The starting design is a 67-residue helical minibinder that rests against the Rhs core protein from Bacillus, covering a site made of loops, strands and helices.

Target sequence: MDFRKVNIQTNKIGETLATRKEIRAYKKEWGELGIKVNIDKKGAILPANVEAAFDFVNGNIFLKKKPSVINMHHEGFHAEQWLDIGKEQYVNLSRLEREEYVFEQVIKNKHLFDKASIDHSIDYIERLRLKYK

Starting binder sequence: SMEEEELAEKAQALVYDIVLDGSADAYKELVKIVKDQGLSEKAVKKLVQAYAQGKSAGDAFLRLLAQ

Co-folded model of the target and the binder:
């Protein structure tokens, strides 16, 4: 009986990691829209406990070297909202309002994500709702 | 000076909050700080760009004040 190995890599909490091809396409797509994607290869930008970030001042996405698919799309949804409503209106949204938008996009696009990623997104927004209620 | 160094440390902390937490309050506070020092809002973009390049935003702030 033949056995085939599955070639999917995950991070320590079970989220699927983006491939090099996916990261390259992501950088190209966002770059064409004026959003610079920065990979923090040296660890000089993102602290150890932060996997990704979106800079709303200059429209920049920051990713760790081996980002999960969910983390890439999470920051992409922030960038999408920022492009859609503009920097001035984006700054006037609360943190919870911005993260609720992102969560809504994650759920609308749930076919892109593994179960662990969806579970972690639910946990994240639930914690934020408690923090900011 | 000591006052400038304290402001540079605060500016650096605010840049961290802006980039890592998406803090609108940190952004508005940093804009106020740079304007109080006679700089334009463009200084905030430069401080965030320095951070994006892996440089110290606090050092970038001190260099802008020294102009």

In the binder's first helix, I18, V19 and L20 lie against target F56, F62 and P47, respectively. The following loop and second helix reach target R98, V91, F56 and V57, while the third helix runs past target V57, N58, I45 and F62. All structures and binding effects described here are computed, not measured, and may be mistaken. Each step is compared with the baseline, the best design up to that point.

The first step, Y51L, replaces a third-helix tyrosine that leans on target I45 and hydrogen-bonds to its backbone. Predicted affinity is essentially unchanged, and the starting design remains the baseline. Leucine only grazes I45, which suggests that the tyrosine's contacts add little net benefit.

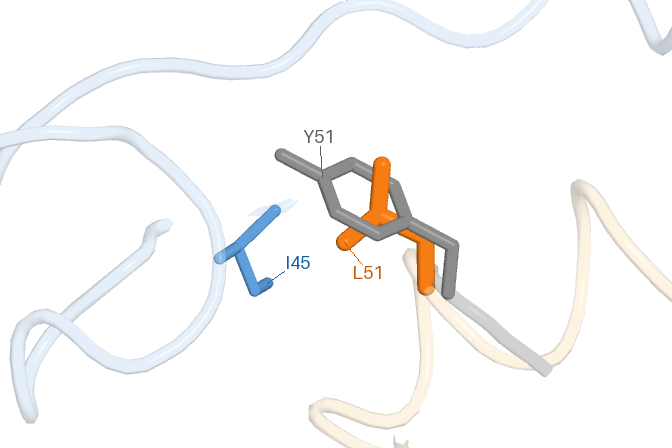
Binder Y51L beside target I45, with the old side chain in gray, the new one in orange and target residues in blue. Each close-up shows one of several predicted models, with close polar atoms joined by dashes; some don't hold up in repeat predictions, and the text doesn't count them.

A24W puts tryptophan in place of a second-helix alanine that touches target V91. The variant is predicted to bind more weakly and is set aside. It cannot be placed reliably on the target, so its contacts are unknown, though the indole may simply be too large for this spot.

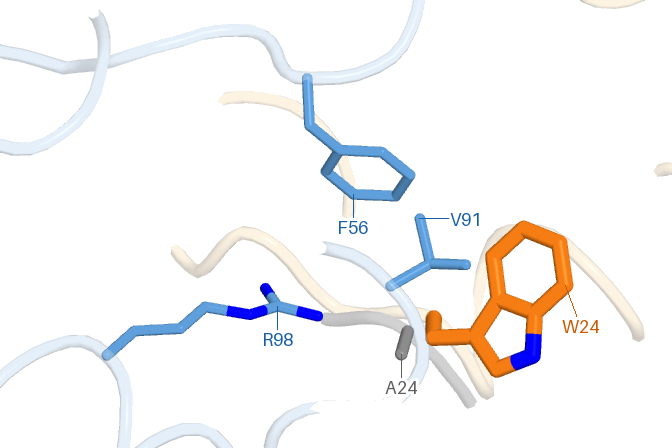
Binder A24W with target F56, V91 and R98.

In the third helix, Q49E changes a glutamine that only brushes target N58. Predicted binding stays about the same, and glutamine is kept. Glutamate is just as marginal a neighbour of N58, so the added charge probably lies too far out to matter.

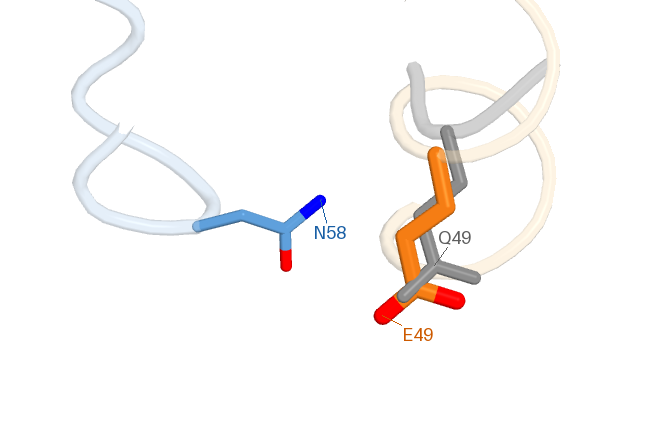
Binder Q49E near target N58.

Y27V substitutes a second-helix tyrosine that lies across target F56, V57 and V91. Predicted affinity is far lower, and tyrosine stays. No dependable binding geometry emerges for the variant. A plausible explanation is that valine, although hydrophobic, is too short to span the patch covered by the ring; it is also less suited to a helix.

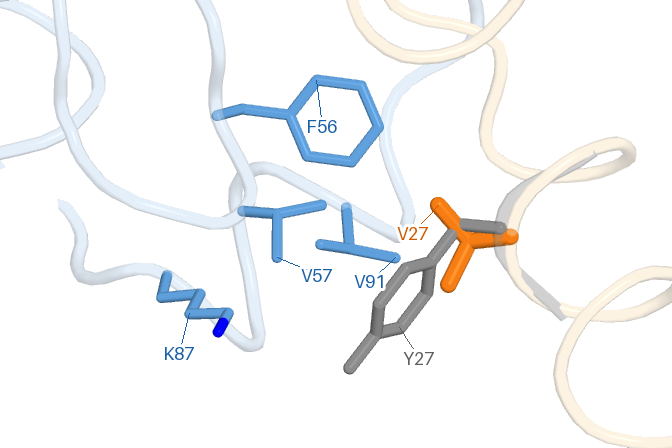
Binder Y27V with target F56, V57, K87 and V91.

The next substitution is K45R, in the third helix. This lysine contacts target V57, makes a backbone hydrogen bond to target N58 and sits near the positive charge of target K87. The variant is predicted to bind about as well as the baseline and is not adopted. Arginine preserves the contacts and the like-charge pairing, so the target presumably meets much the same chemistry.

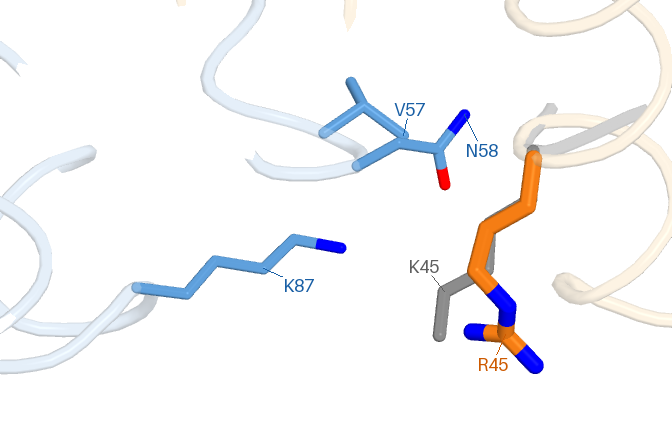
Binder K45R with target V57, N58 and K87.

A24S adds a hydroxyl to the alanine resting on target V91. This design is predicted to bind far more tightly and becomes the baseline. Serine still touches V91 and now hydrogen-bonds to its backbone and to target R98. It seems small enough to fit where tryptophan may not, while satisfying polar groups that a methyl cannot.

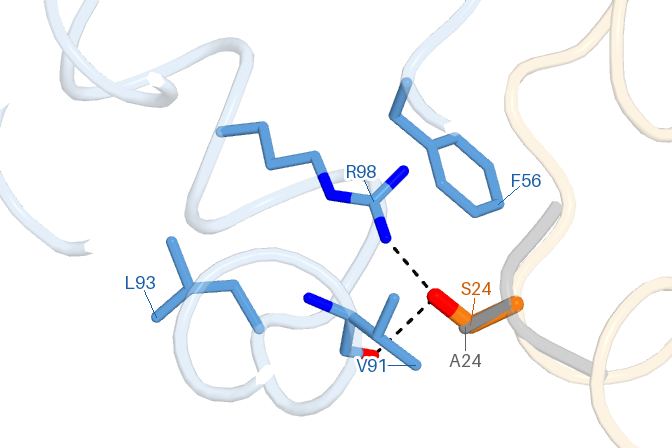
Binder A24S with target F56, V91, L93 and R98.

With S24 in place, Y51L again removes the tyrosine that touches target I45 and bonds to its backbone. Predicted affinity hardly moves, and Y51 is retained. Leucine once more makes only glancing contact. The lost hydrogen bond may be worth little because water can serve the target backbone equally well.

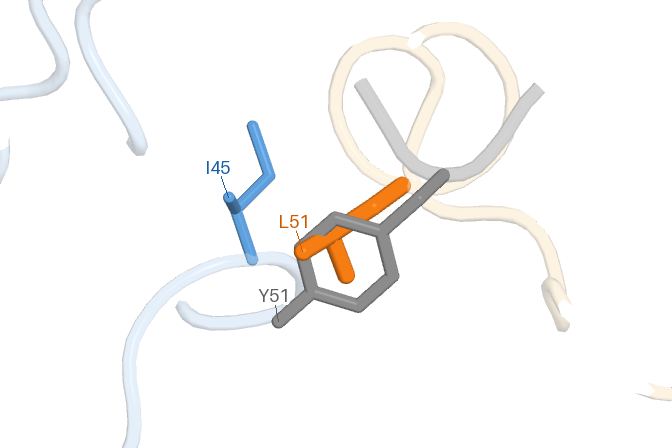
Binder Y51L next to target I45.

A52V enlarges the neighbouring third-helix alanine, which sits against F62 on a target strand. Predicted affinity is much lower, so the substitution is dropped. Valine also touches F62, and the contacts alone do not explain the loss. Its branched side chain may crowd a close approach or strain the helix.

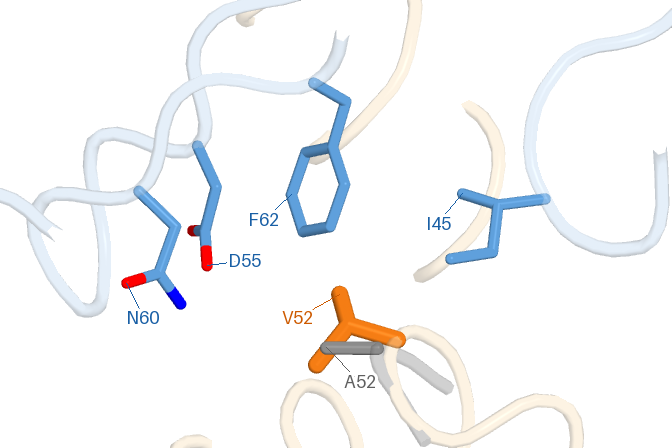
Binder A52V with target I45, D55, N60 and F62.

K45E reverses the charge of the lysine that contacts target V57 and N58 and lies near target K87. Predicted affinity is higher, and E45 joins S24 in the baseline. Glutamate keeps the V57 contact and the backbone hydrogen bond to N58, and forms a salt bridge with K87. Since arginine makes no difference here, the gain most likely comes from turning repulsion into attraction.

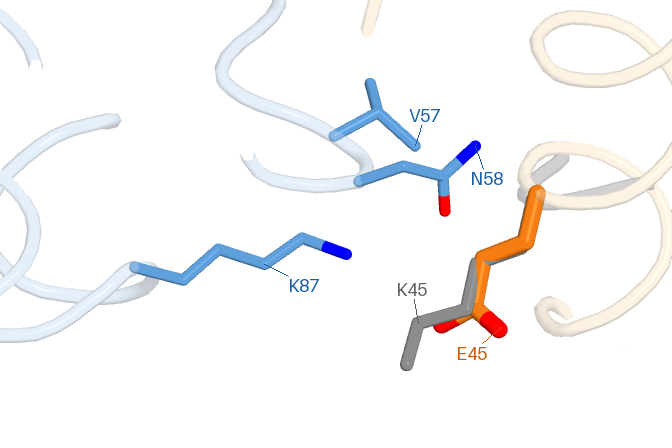
Binder K45E with target V57, N58 and K87.

S24A removes the hydroxyl that bonds to target R98 and the backbone of target V91. The resulting design is predicted to bind more weakly, and serine is kept. Alanine retains only the nonpolar contact with V91, supporting the view that the hydrogen bonds still contribute when E45 is present.

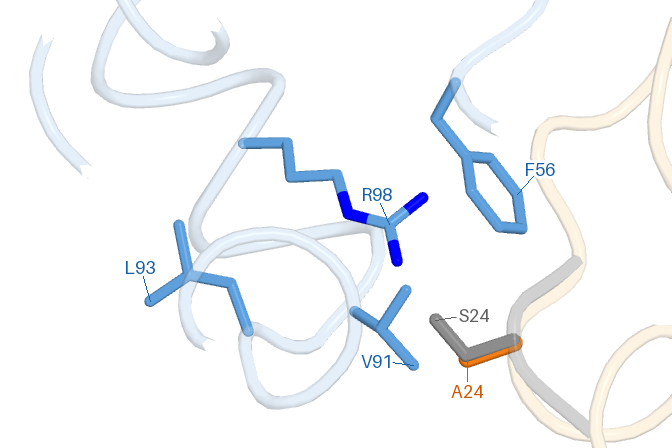
Binder S24A with target F56, V91, L93 and R98.

At the end of the first helix, D21E lengthens an aspartate that scarcely reaches target R95. There is no appreciable change in predicted affinity, and the baseline stands. The glutamate residue gains a backbone hydrogen bond to R95, while binder Y27 loses a contact it has in the baseline with target K87. These shifts may offset each other, or both may be minor.

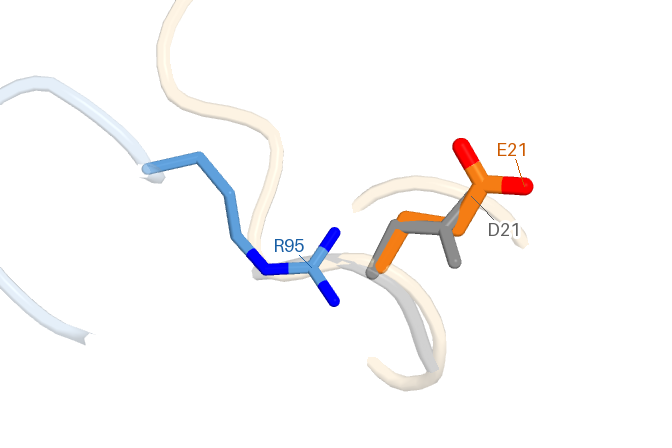
Binder D21E near target R95.

I18M exchanges the first-helix isoleucine lying against target F56 for methionine. Binding is predicted to be weaker, so isoleucine remains. Methionine touches target V57 instead, and its flexible chain probably fails to make up for the lost fit against the aromatic ring.

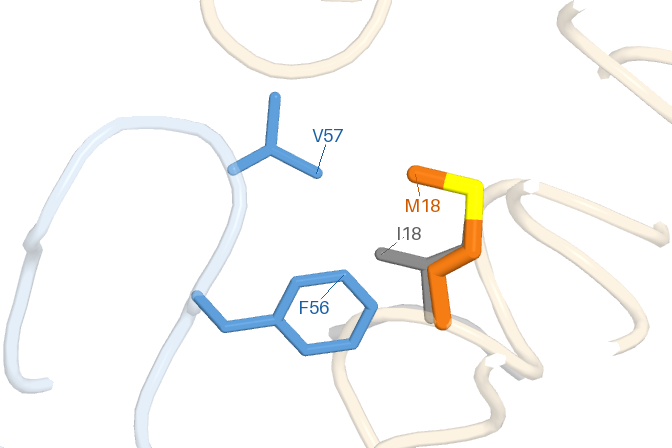
Binder I18M with target F56 and V57.

In the same helix, L20I alters a leucine that rests on P47 in a target loop. The variant is predicted to bind more tightly, and I20 is carried forward with S24 and E45. Isoleucine reaches target L46 as well as P47. Moving the branch closer to the backbone appears to match this hydrophobic loop better without adding volume.

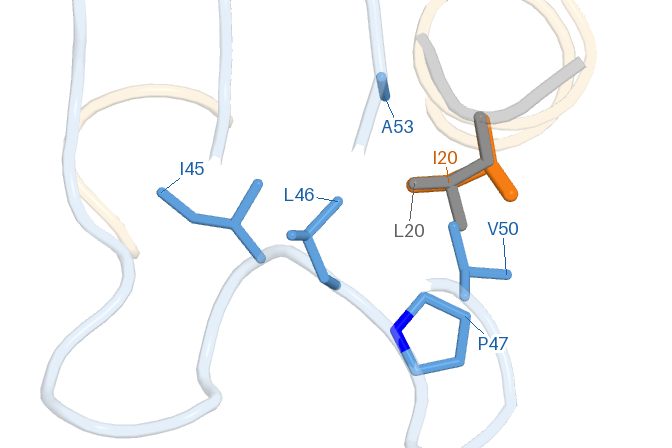
Binder L20I with target I45, L46, P47, V50 and A53.

A52M gives a long, unbranched side chain to the alanine position facing target F62. This variant is predicted to bind far more weakly and is discarded. Methionine maintains contact with F62, but binder I20 no longer touches target L46. Because methionine suits helices well, bulk is the likelier problem shared with valine, perhaps pushing the binder out of position.

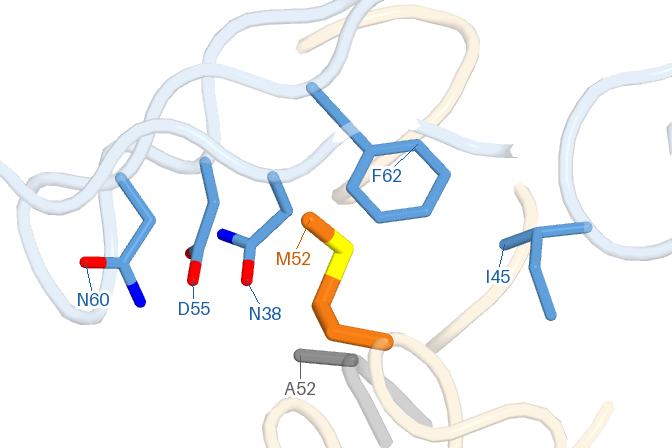
Binder A52M with target N38, I45, D55, N60 and F62.

I20Y introduces an aromatic ring where isoleucine meets target L46 and P47. Predicted affinity is far lower, and I20 is retained. Tyrosine keeps those neighbours, adds target V50 and hydrogen-bonds to the backbone of target I45. These contacts do not account for the decline; accommodating the ring may cost more than they return.

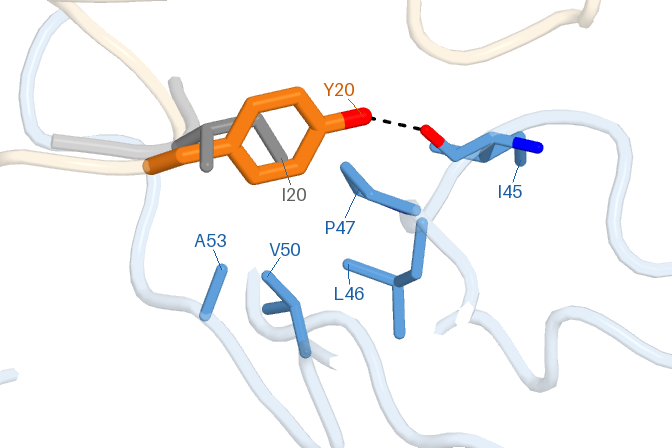
Binder I20Y with target I45, L46, P47, V50 and A53.

G22Y adds a side chain in the loop between the first and second helices, where glycine makes a backbone hydrogen bond to target R98. The design is predicted to bind much more weakly, leaving the baseline as it is. Tyrosine preserves that bond, touches target A53, F54, H78 and R95, and hydrogen-bonds to target E75 and the F54 backbone. The contacts leave the loss unexplained, but the turn may need backbone angles or a closeness of approach that suit glycine.

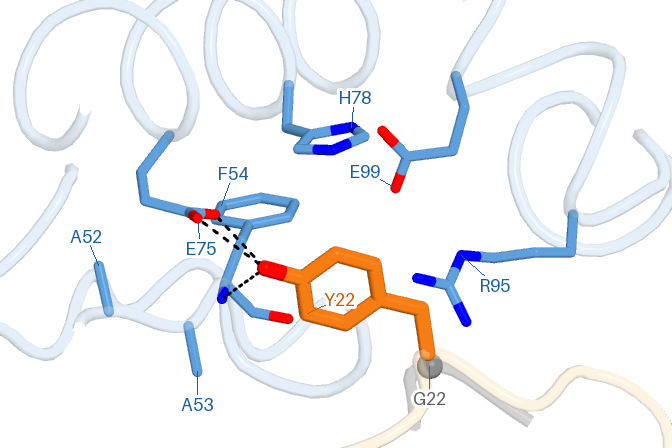
Binder G22Y with target A53, F54, E75, H78 and R95.

G22W places tryptophan at the same glycine, with its backbone bond to target R98. Here too predicted affinity is far lower, and glycine stays. Tryptophan keeps the R98 bond, bonds to the target F54 backbone and lies against target A53, F54, F56, E75, H78 and R95. Both aromatic variants suggest that extra contact cannot repay strain or crowding at this turn.

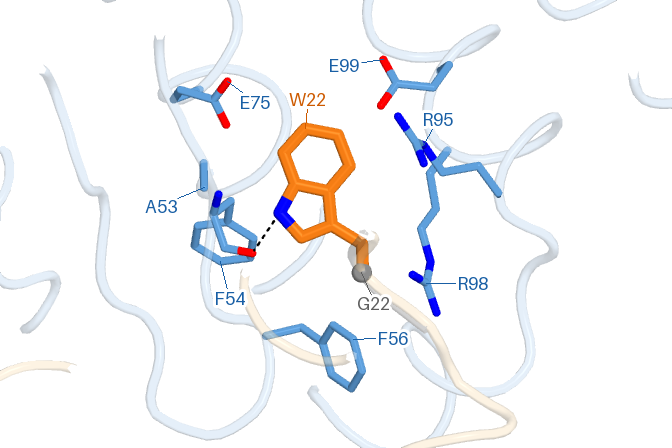
Binder G22W with target A53, F54, F56, E75, R95 and R98.

D21E is now applied to the baseline containing I20, where the aspartate still only skims target R95. Predicted binding is comparable, and aspartate is kept. Glutamate makes a salt bridge with R95 as well as a backbone hydrogen bond. The cost of ordering flexible side chains and displacing their water may cancel the attraction, and unlike K45E, this substitution relieves no evident repulsion.

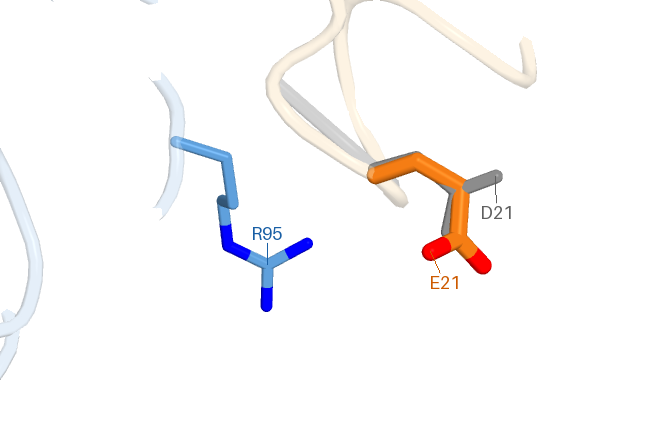
Binder D21E beside target R95.

E3T changes a glutamate near the start of the first helix that has no persistent contact with the target. Predicted affinity is effectively the same, and the substitution is not taken up. Threonine likewise finds no stable partner, as expected for a position outside the interface.

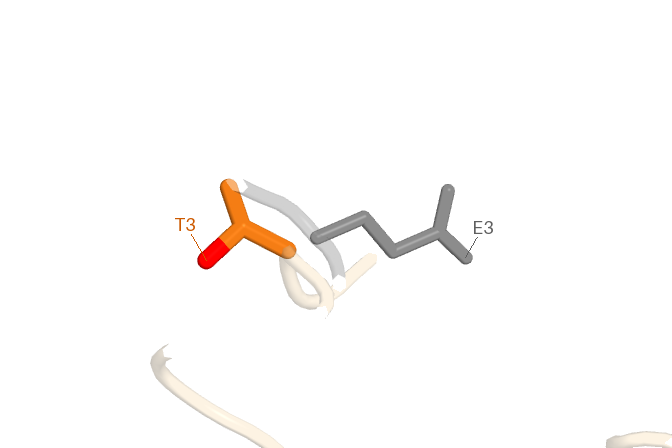
Binder E3T, with no target residue close enough to be drawn.

The best design overall is A24S+K45E+L20I. It is predicted to bind far more tightly than the starting design, and its interface is modelled with confidence.

Final binder sequence: SMEEEELAEKAQALVYDIVIDGSSDAYKELVKIVKDQGLSEKAVEKLVQAYAQGKSAGDAFLRLLAQ

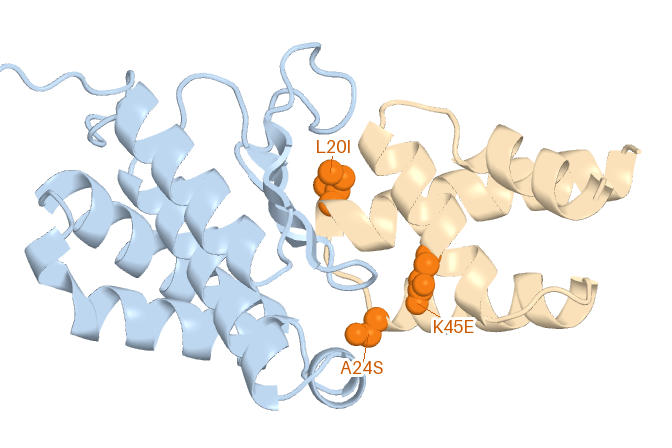
The final complex, with the target in pale blue, the binder in pale orange and the substituted side chains I20, S24 and E45 as orange spheres.

For this target, the predictions favor a closely fitted hydrophobic surface supported by well-placed polar groups. Binder Y27 supplies a ring across target F56, V57 and V91, I18 a branched side chain against F56, and I20 a compact fit to target L46 and P47. Binder V19 and V48 also contact target F62 and V57, respectively, although neither is varied. The preferred polar partners are a small hydroxyl side chain at binder position 24, for target R98 and the V91 backbone, and an acidic one at position 45, opposite target K87.

The predictions also favor keeping binder G22 and A52 small, whereas positions 3, 21, 49 and 51 tolerate the substitutions tried. They argue against aromatic bulk at positions 20, 22 and 24, methionine at 18, a short side chain at 27, positive charge at 45 and enlargement at 52, even where the new residue appears to touch more of the target.